Substitutions in an antibody Fv against an AlpA family protein

The binder covers a largely helical surface of the AlpA family phage regulatory protein from Aromatoleum aromaticum. Lysine, arginine and glutamate side chains lie around a tryptophan there, and the site extends onto neighbouring strands and loops.

Target: MSSSATTHAIELGTVKDVAAILTIHEKTVWRWMREDDTFPRQIRLSSACSRWDLNAVRAWIAGRVEVQQ

Starting Fv: VH: QVQLVESGGGLVQPGGSLRLSCAASGLTISDYYMNWVRQAPGKGLEWVSVITDRGTTTYADSVKGRFTISRHNSKNTLYLEMNSLRPEDTAVYYCAREDEDTFDGMDVWGQGTTVTVSS VL: DIQLTQSPSSLSASVGDRVTITCQASQDISSYLNWYQQKPGKAPKLLIYDASKLYTGVPSRFSASGSGTDFTFTISSLQPEDIATYYCQHDGYGPDGKYTFGGGTKVEIK

The predicted pose of the binder on its target:
């Protein structure tokens, strides 16, 4: 009985995509990134290009829902 | 009525220290981002520092390591502790409120306190 | 760090004239830009936020537009009480988290 690692596709999004997932203002995404050490950090592809791992964002909110239940 | 009042400015020698205060009324400063902004004589506005509602601080490169922003919540007062002062720190220092829930920019300002760094 | 370049640095206009001031950012800052008015001897006063939104109580002759790197501020009909220096300001949202003011534009009446 073997187990195989499941590789999930990397899904990058902009600040707007993160805001849409969390149903918050895009400026709140920047605020939480700076103020909450648990919030997923930006991936800077260049000085003017920031992305987030959207799977990490979804995992982050899922973990908070589980704790509060 | 919402009001911010700065104090603690004065004349200080280079290398000296000074602490500015910003007393708030009509608002609870721990609910907002609070900023210090300065203006050298005859010059434009220069952002100095911010403290967030959660207490996270950020500084302009020109003052980082020399200035410390802080607040005392029960006194409803914002502070700027300035060390190793230089002549280029000479300015009027304003405190300003920023409401992060409405993203309206700095919508309440004090009238400023003057710091002069001169021998 | 983000740099904001305002143009012009000063201007003179007659009462009733349309006044236009520009602000150019060194990189894309989305709509994360505000405009302030400062009269001599007074603290700055917020006029416009989020590139184009009029702050509460600000007269409708003030307006602004732009996104990305190019922003414009307009007074549709200059009034005597509009003598001031006007500043654009990046509001610190974005990857670097720092606030920046433009150099200012001094507006005078001819």
């Amino acid at each position: 009985m073997s187990s195989s690692a499941t590789t999930h596709a990397i899904e990058l999004g902009t600040v707007k995509d993160v805001a849409a997932i969390l149903t918050i203002h895009e400026k709140t995404v920047w605020r939480w990134m700076r103020e909450d050490d648990t919030f997923p950090r930006q991936i800077r592809l260049s000085s003017a290009c920031s992305r987030w791992d959207l799977n990490a964002v979804r995992a982050w909110i899922a973990g908070r829902v589980e704790v509060q239940q | 009525q919402v009001q911010l009042v700065e104090s603690g400015g004065g004349l200080v020698q280079p290398g000296g220290s000074l602490r500015l205060s910003c007393a708030a009324s009509g608002l609870t400063i721990s609910d907002y981002y609070m900023n210090w902004v300065r203006q050298a004589p005859g010059k434009g506005l220069e952002w100095v520092s911010v403290i967030t509602d959660r207490g996270t601080t950020t500084y302009a490169d020109s003052v980082k390591g020399r200035f410390t922003i802080s607040r005392h919540n029960s006194k409803n007062t914002l502070y700027l502790e300035m060390n190793s002062l230089r002549p280029e720190d000479t300015a009027v220092y304003y405190c300003a409120r920023e409401d992060e829930d409405t993203f309206d920019g700095m919508d309440v300002w004090g009238q400023g306190t003057t710091v002069t760094v001169s021998s | 760090d983000i740099q904001l370049t305002q143009s012009p640095s000063s201007l003179s206009a007659s009462v009733g004239d349309r006044v236009t001031i520009t602000c150019q950012a060194s990189q894309d800052i989305s709509s994360y830009l505000n405009w302030y008015q400062q009269k001599p001897g007074k603290a700055p006063k917020l006029l416009i936020y989020d590139a184009s939104k009029l702050y509460t109580g600000v007269p409708s002759r003030f307006s602004a537009s732009g996104s990305g790197t190019d922003f414009t501020f307009t007074i549709s009909s200059l009034q005597p009480e509009d003598i001031a220096t006007y500043y654009c300001q990046h509001d610190g949202y974005g990857p670097d988290g720092k606030y920046t003011f433009g150099g200012g534009t001094k507006v005078e009446i001819k």

Binder residues carry H: for the heavy chain or L: for the light, and target residues have no prefix. Numbering is sequential along each chain. Each variant is compared with the template, the best design so far. All structures and outcomes here come from computation, with no experiment behind them.

Q: H:Asp101 in CDR-H3 forms a salt bridge with Arg31. Should I prioritize H:Asp101 to Val?

A: No particular reason; predicted binding is about the same. Valine makes no lasting contact, so this salt bridge seems dispensable.

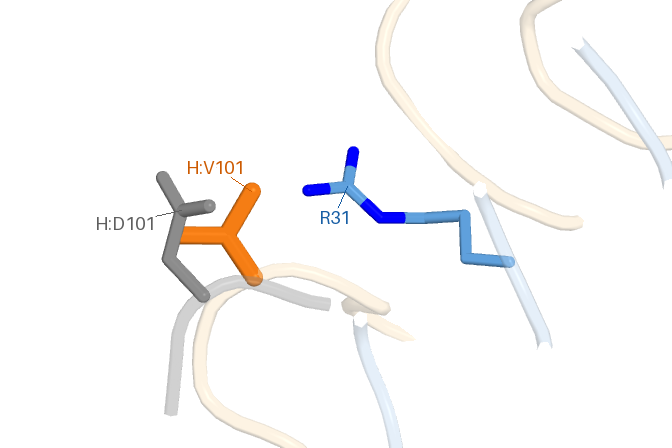
H:Asp101 to Val beside Arg31, with the old side chain gray, the new one orange and the target blue. Throughout, dashed lines are the polar contacts of just the one model drawn; some don't hold up in repeat predictions, and the text doesn't count them.

Q: H:Phe103 rests against His25 and Lys27. L:Pro95 in CDR-L3 meets Trp30 and Arg44, and its backbone hydrogen-bonds to Gln42. Is H:Phe103 to Gln with L:Pro95 to Trp better, worse or a tie?

A: Worse, as predicted binding goes. The binder cannot be placed reliably, so contacts offer no explanation.

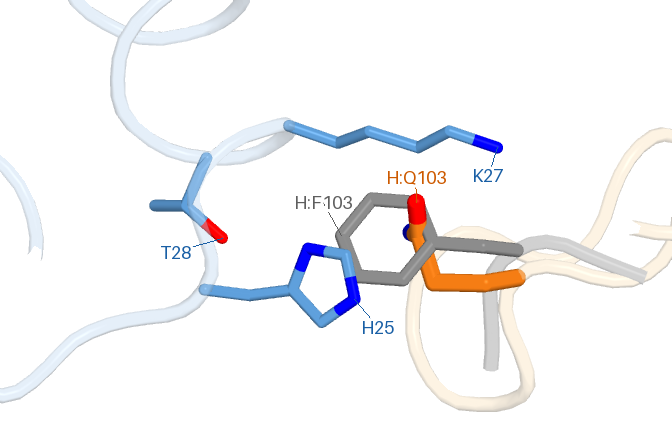
H:Phe103 to Gln, laid onto the template's pose, near His25, Lys27 and Thr28.

Q: H:Thr52 in CDR-H2 touches Glu35 and hydrogen-bonds to it. What does H:Thr52 to Val do?

A: It leaves predicted binding about unchanged. The similarly sized valine still touches Glu35, suggesting that the hydroxyl adds little.

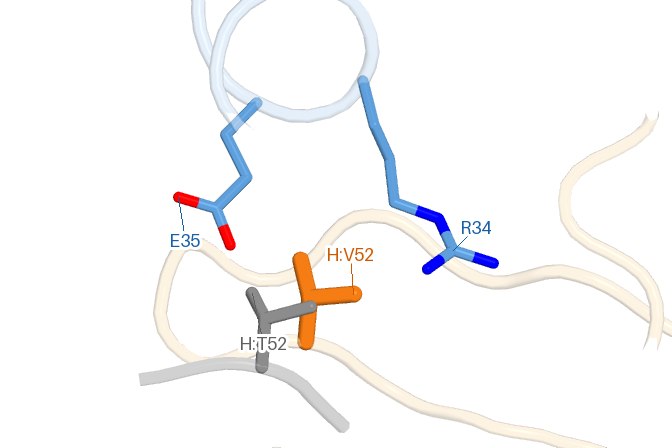
H:Thr52 to Val near Arg34 and Glu35.

Q: L:Gly97 in CDR-L3 only grazes Arg34. Quick check on L:Gly97 to Phe: gain, loss or wash?

A: A predicted gain, and this becomes the template. The ring lies against Arg34, probably covering part of that long side chain which glycine leaves exposed.

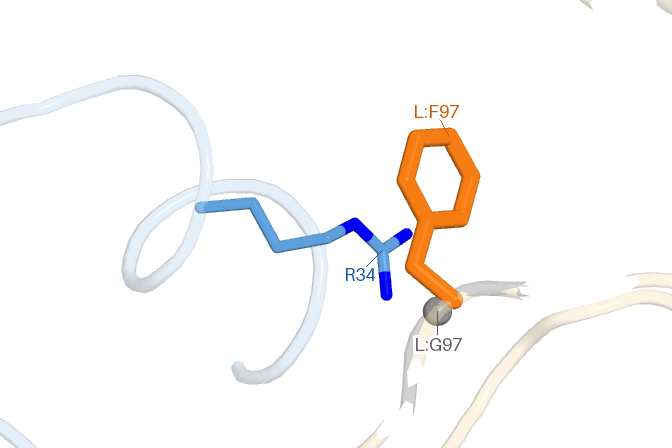
L:Gly97 to Phe beside Arg34.

Q: L:Tyr93 contacts Lys27 and Trp30, L:Pro95 meets Trp30 and Arg44, and L:Phe97 covers Arg34. Do L:Tyr93 to Asp, L:Pro95 to Leu and L:Phe97 to Glu strengthen predicted binding?

A: No, it is expected to weaken. The binder shifts, with aspartate just brushing Trp30, leucine keeping only Trp30, and glutamate pairing with Arg34. Salt bridges also rearrange elsewhere. The new charge pairs apparently cannot replace the lost ring contacts.

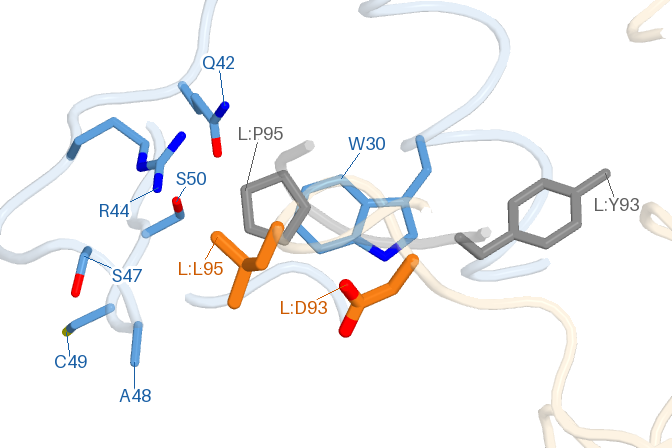
L:Pro95 to Leu and L:Tyr93 to Asp near Trp30, Gln42 and Arg44.

Q: H:Asp53 sits near the like-charged Glu35, H:Phe103 meets His25 and Lys27, and L:Gly94 grazes Trp30. Should I prioritize H:Asp53 to Arg, H:Phe103 to Asp and L:Gly94 to Asn together?

A: No; predicted binding falls sharply, and no dependable complex emerges. Removing the H:Phe103 ring may contribute, but its effect is not isolated.

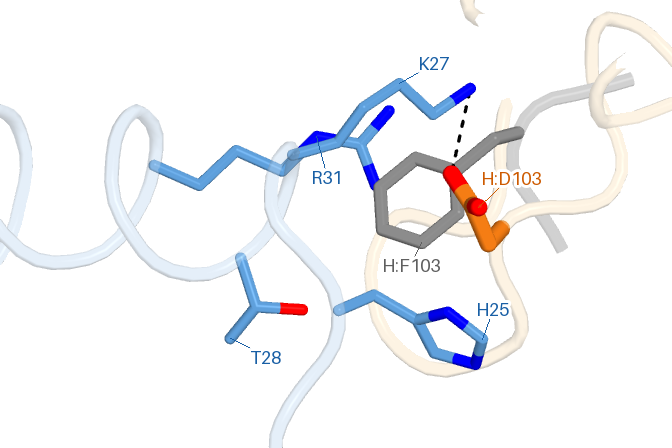
H:Phe103 to Asp near His25, Lys27, Thr28 and Arg31.

Q: H:Glu100 lies against Arg31 in a salt bridge, while H:Phe103 meets His25 and Lys27. How would you tag H:Glu100 to Val with H:Phe103 to Tyr: better, worse or tie?

A: Better in the prediction, and both enter the template. Valine stays against Arg31. Tyrosine keeps the ring contacts, reaches Thr28, and hydrogen-bonds to Arg31 and to the side chain and backbone of Thr28. Elsewhere, H:Thr58 bonds to Arg34 and H:Asp101 loses its salt bridge. The added hydroxyl plausibly anchors the loop, though valine may share the credit.

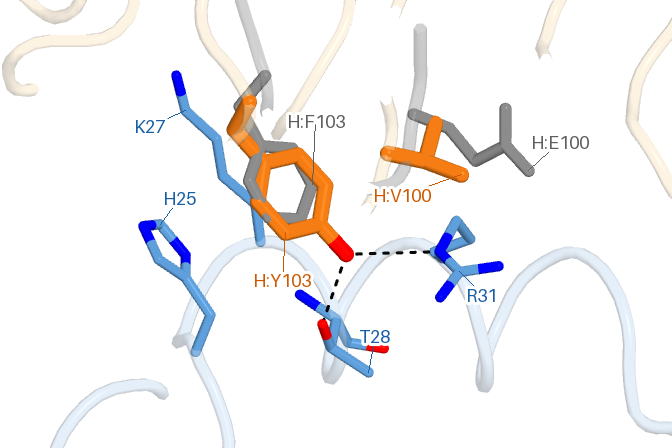
H:Phe103 to Tyr and H:Glu100 to Val near His25, Lys27, Thr28 and Arg31.

Q: H:Tyr33 in CDR-H1 leans on Arg31, H:Tyr103 bonds to Thr28 and Arg31, and L:Asp91 pairs with Lys27. What do H:Tyr33 to Trp, H:Tyr103 to Met and L:Asp91 to Tyr do?

A: They greatly impair predicted binding. The placement is uncertain, but methionine lacks the hydroxyl and tyrosine lacks the charge that the old bonds use, which may matter.

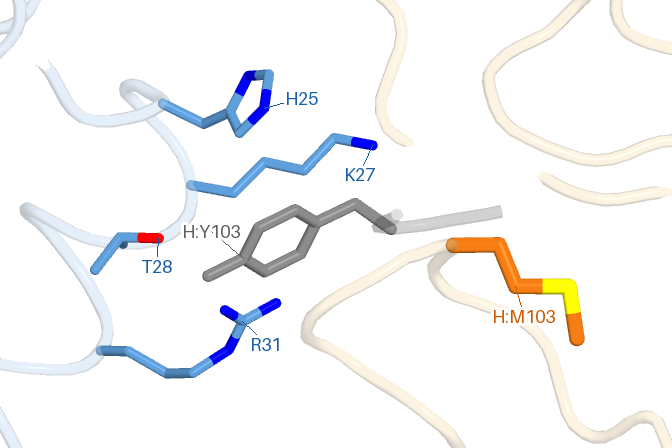
H:Tyr103 to Met near His25, Lys27, Thr28 and Arg31.

Q: In this template, H:Asp53 forms a salt bridge with Arg31. Is H:Asp53 to Leu a gain, loss or wash?

A: A predicted wash, so the template stays. Leucine only skims Arg31 and Glu35, and H:Thr52 loses its hydrogen bond to Glu35. Neither polar link appears essential.

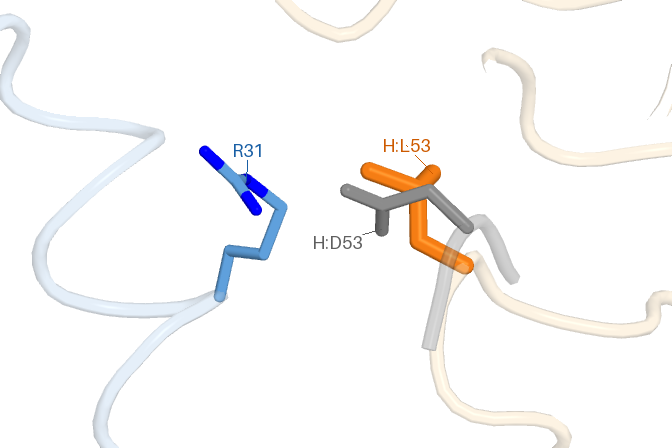
H:Asp53 to Leu beside Arg31.

Q: H:Thr52 bonds to Glu35, and H:Tyr103 to Thr28 and Arg31. Does H:Thr52 to Arg with H:Tyr103 to Phe bring stronger predicted binding?

A: No, modelled binding weakens. Phenylalanine keeps His25 and Lys27 but loses the hydrogen bonds. Arginine touches Glu35 and Arg34, bringing positive charges together. Repulsion, the missing hydroxyl or both could be responsible.

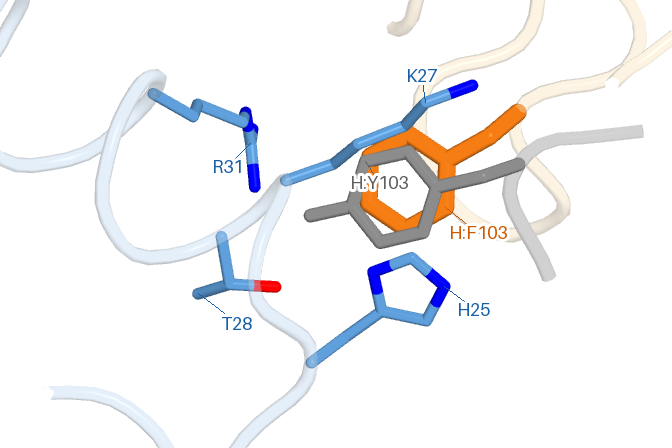
H:Tyr103 to Phe near His25, Lys27, Thr28 and Arg31.

Q: In CDR-L1, L:Ser30 grazes Glu26, while L:Tyr32 lies against Lys27 and hydrogen-bonds to Glu26 and Trp30. H:Tyr103 holds Thr28 and Arg31. Should I prioritize H:Tyr103 to Thr with L:Ser30 to Trp and L:Tyr32 to Arg?

A: No; predicted binding drops steeply. There is no trustworthy structure to inspect, though losing both well-connected tyrosines is a plausible cause.

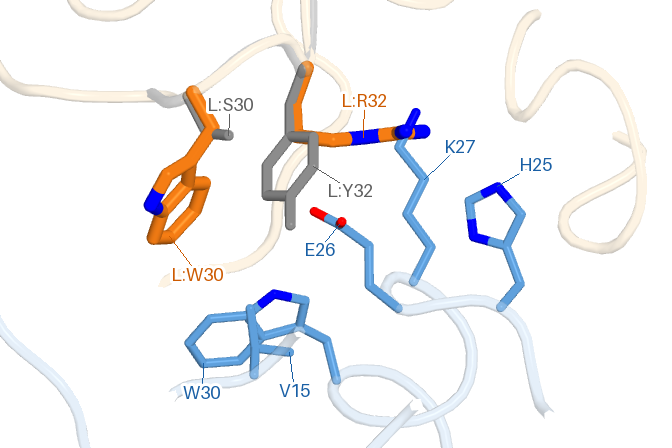
L:Tyr32 to Arg and L:Ser30 to Trp, laid onto the template's pose, near Glu26, Lys27 and Trp30.

Q: L:Tyr32 bonds to Glu26 and Trp30, and L:Asp96 forms a salt bridge with Arg44. Is L:Tyr32 to Phe with L:Asp96 to Phe better, worse or a tie?

A: Far worse, by prediction. L:Phe32 still touches Glu26 and Lys27 but loses Trp30 and the hydrogen bonds. L:Phe96 merely brushes Arg44 and Ser47, and some heavy-chain contacts loosen. Polar groups seem to matter at one or both positions.

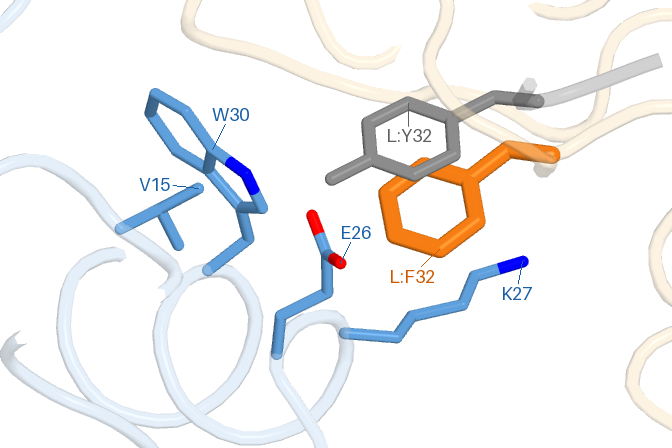
L:Tyr32 to Phe near Glu26, Lys27 and Trp30.

Q: L:Tyr32 spans Glu26, Lys27 and Trp30, and L:Phe97 now covers Trp30, Met33 and Arg34. What do L:Tyr32 to Val and L:Phe97 to Ser do?

A: They severely impair computed binding. Valine retains only Lys27, serine only Arg34, and the binder shifts. New polar contacts elsewhere apparently cannot make up for removing the rings around Trp30.

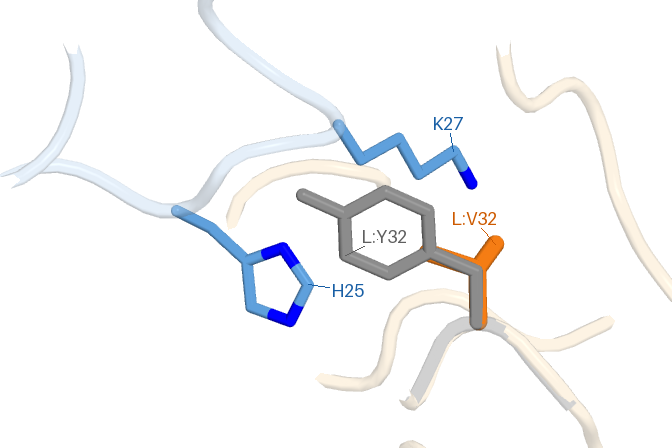
L:Tyr32 to Val near His25 and Lys27, with the template laid onto the new pose.

Q: H:Val100 rests on Arg31, and L:Gly94 scarcely reaches Trp30. Quick check on H:Val100 to Glu with L:Gly94 to Tyr: gain, loss or wash?

A: A large predicted loss. Tyrosine meets Trp30 and bonds to the Ser47 backbone, but glutamate hardly reaches Arg31, H:Thr52 leaves Glu35, and H:Tyr103 loses its bond to the Thr28 backbone. Bulk in place of glycine may unsettle the wider fit, although the glutamate could also contribute.

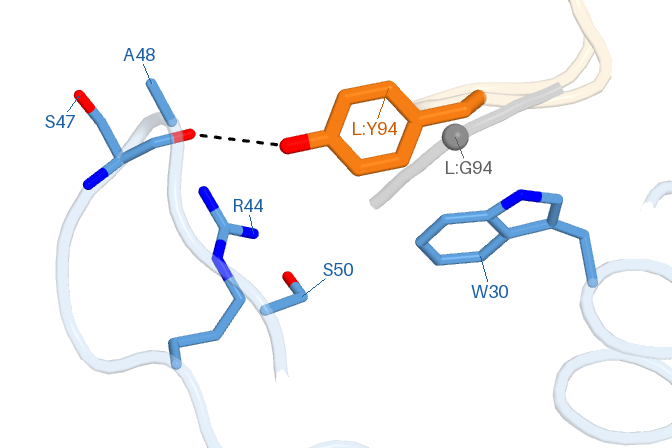
L:Gly94 to Tyr near Trp30, Arg44 and Ser47.

Q: H:Thr56 bonds to Glu35, H:Val100 touches Arg31, and H:Tyr103 spans His25, Lys27, Thr28 and Arg31. Do H:Thr56 to Lys, H:Val100 to Glu and H:Tyr103 to Asp strengthen predicted binding?

A: No, weaker binding is expected. Lysine pairs with Asp37, but glutamate only grazes Arg31 and aspartate finds no stable partner. Acids seem poor replacements for close-fitting side chains, even beside this basic patch.

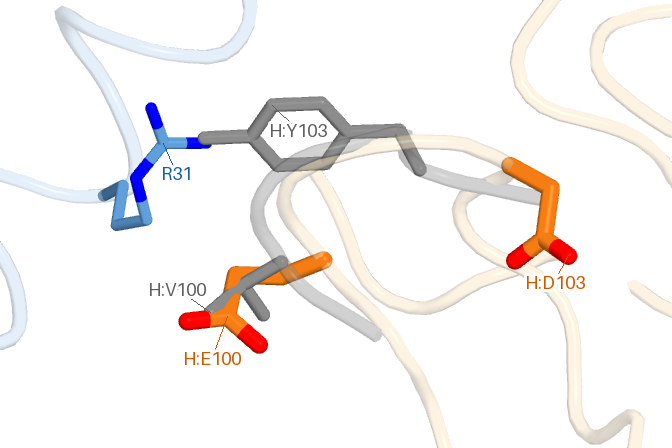
H:Tyr103 to Asp and H:Val100 to Glu near Arg31, with the template laid onto the new pose.

Q: H:Asp53 pairs with Arg31, L:Asp96 pairs with Arg44, and L:Phe97 covers Trp30, Met33 and Arg34. Should I prioritize H:Asp53 to Thr with L:Asp96 to Ser and L:Phe97 to Leu?

A: No; predicted binding falls. Both salt bridges go, and leucine reaches only Arg34. Since H:Asp53 is replaceable by leucine, the light-chain substitutions are the likelier cause.

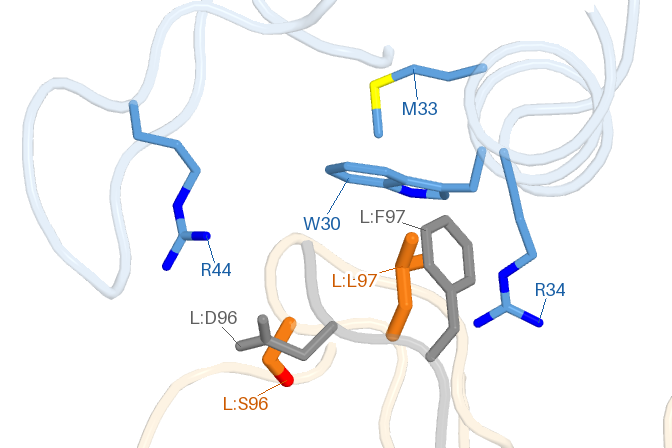
L:Phe97 to Leu and L:Asp96 to Ser near Trp30, Met33, Arg34 and Arg44.

Q: H:Val100 contacts Arg31, and L:Phe97 contacts Trp30, Met33 and Arg34. Which tag suits H:Val100 to Gly with L:Phe97 to Gly: better, worse or tie?

A: Worse, as computed. H:Gly100 bonds to Arg31 through its backbone, but H:Tyr103 loses its own bond there, and L:Gly97 only skims Arg34. Lost nonpolar contact and more flexible loops are likely reasons.

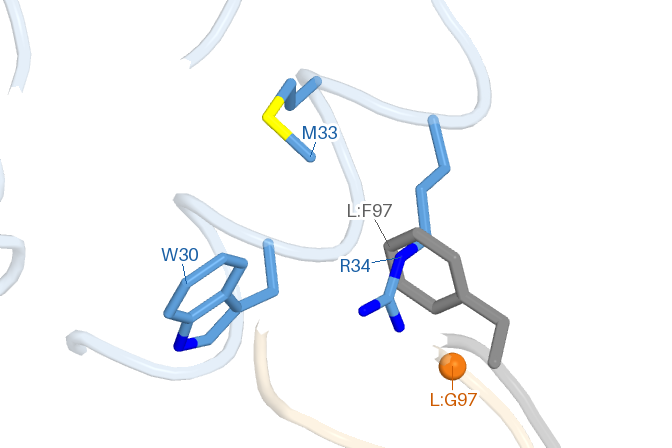
L:Phe97 to Gly near Trp30, Met33 and Arg34.

Q: H:Asp53 pairs with Arg31, H:Asp104 has no consistent target contact, and L:Tyr93 lies against Lys27, Trp30 and Arg31. What do H:Asp53 to Leu, H:Asp104 to Thr and L:Tyr93 to Trp do?

A: They enhance predicted binding, and all are kept. Tryptophan meets the same residues, leucine brushes Arg31 and Glu35, and threonine remains unengaged. Glu35 gains contact with H:Tyr33 and loses its bond to H:Thr52. The leucine is neutral alone, so the larger ring or removal of the H:Asp104 charge may help, but the contacts do not settle it.

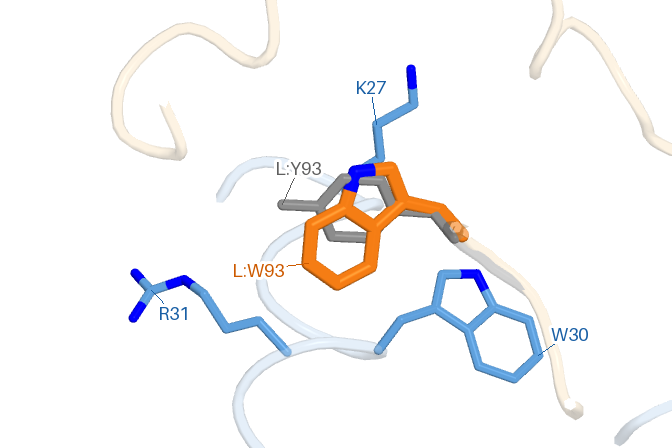
L:Tyr93 to Trp near Lys27, Trp30 and Arg31.

The best design combines H:Asp53 to Leu, H:Glu100 to Val, H:Phe103 to Tyr, H:Asp104 to Thr, L:Tyr93 to Trp and L:Gly97 to Phe. It is predicted to bind far better than the starting Fv, with moderate confidence in the modelled interface.

Final Fv: VH: QVQLVESGGGLVQPGGSLRLSCAASGLTISDYYMNWVRQAPGKGLEWVSVITLRGTTTYADSVKGRFTISRHNSKNTLYLEMNSLRPEDTAVYYCAREDVDTYTGMDVWGQGTTVTVSS VL: DIQLTQSPSSLSASVGDRVTITCQASQDISSYLNWYQQKPGKAPKLLIYDASKLYTGVPSRFSASGSGTDFTFTISSLQPEDIATYYCQHDGWGPDFKYTFGGGTKVEIK

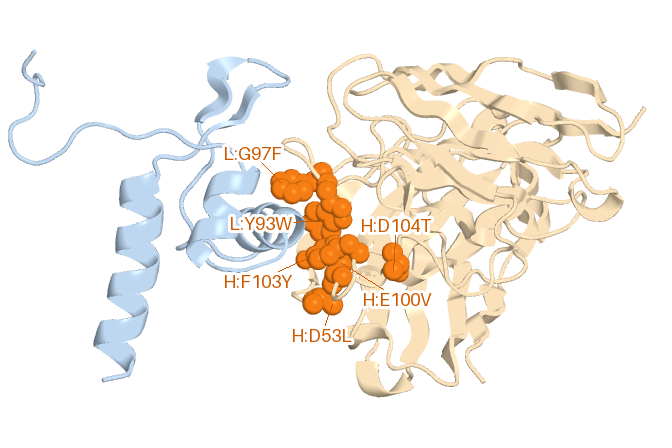
The final complex, with the target pale blue, the binder pale orange and the substituted side chains as orange spheres.

For this target, the predictions favor aromatic rings against Trp30 and the long side chains of Lys27, Arg31 and Arg34. L:Phe97 has the clearest support, being the only gain from a lone substitution. L:Trp93 and the small, nonpolar H:Val100 belong to favorable combinations. At H:103 and L:32, the favored residue is tyrosine, whose ring covers the surface while its hydroxyl bonds to Thr28 and Arg31 or to Glu26 and Trp30, respectively.

The best design also retains L:Asp50 and L:Asp91 against Lys27 and L:Asp96 against Arg44, though none is tested alone. H:Tyr33, H:Arg54 and H:Thr58 hold the region around Arg34 and Glu35, while the salt bridges to Arg31 look optional. Judging from combined substitutions, the predictions disfavor trading interface rings for smaller or charged side chains, adding bulk at L:Gly94 or L:Pro95, and placing a positive charge beside Arg34.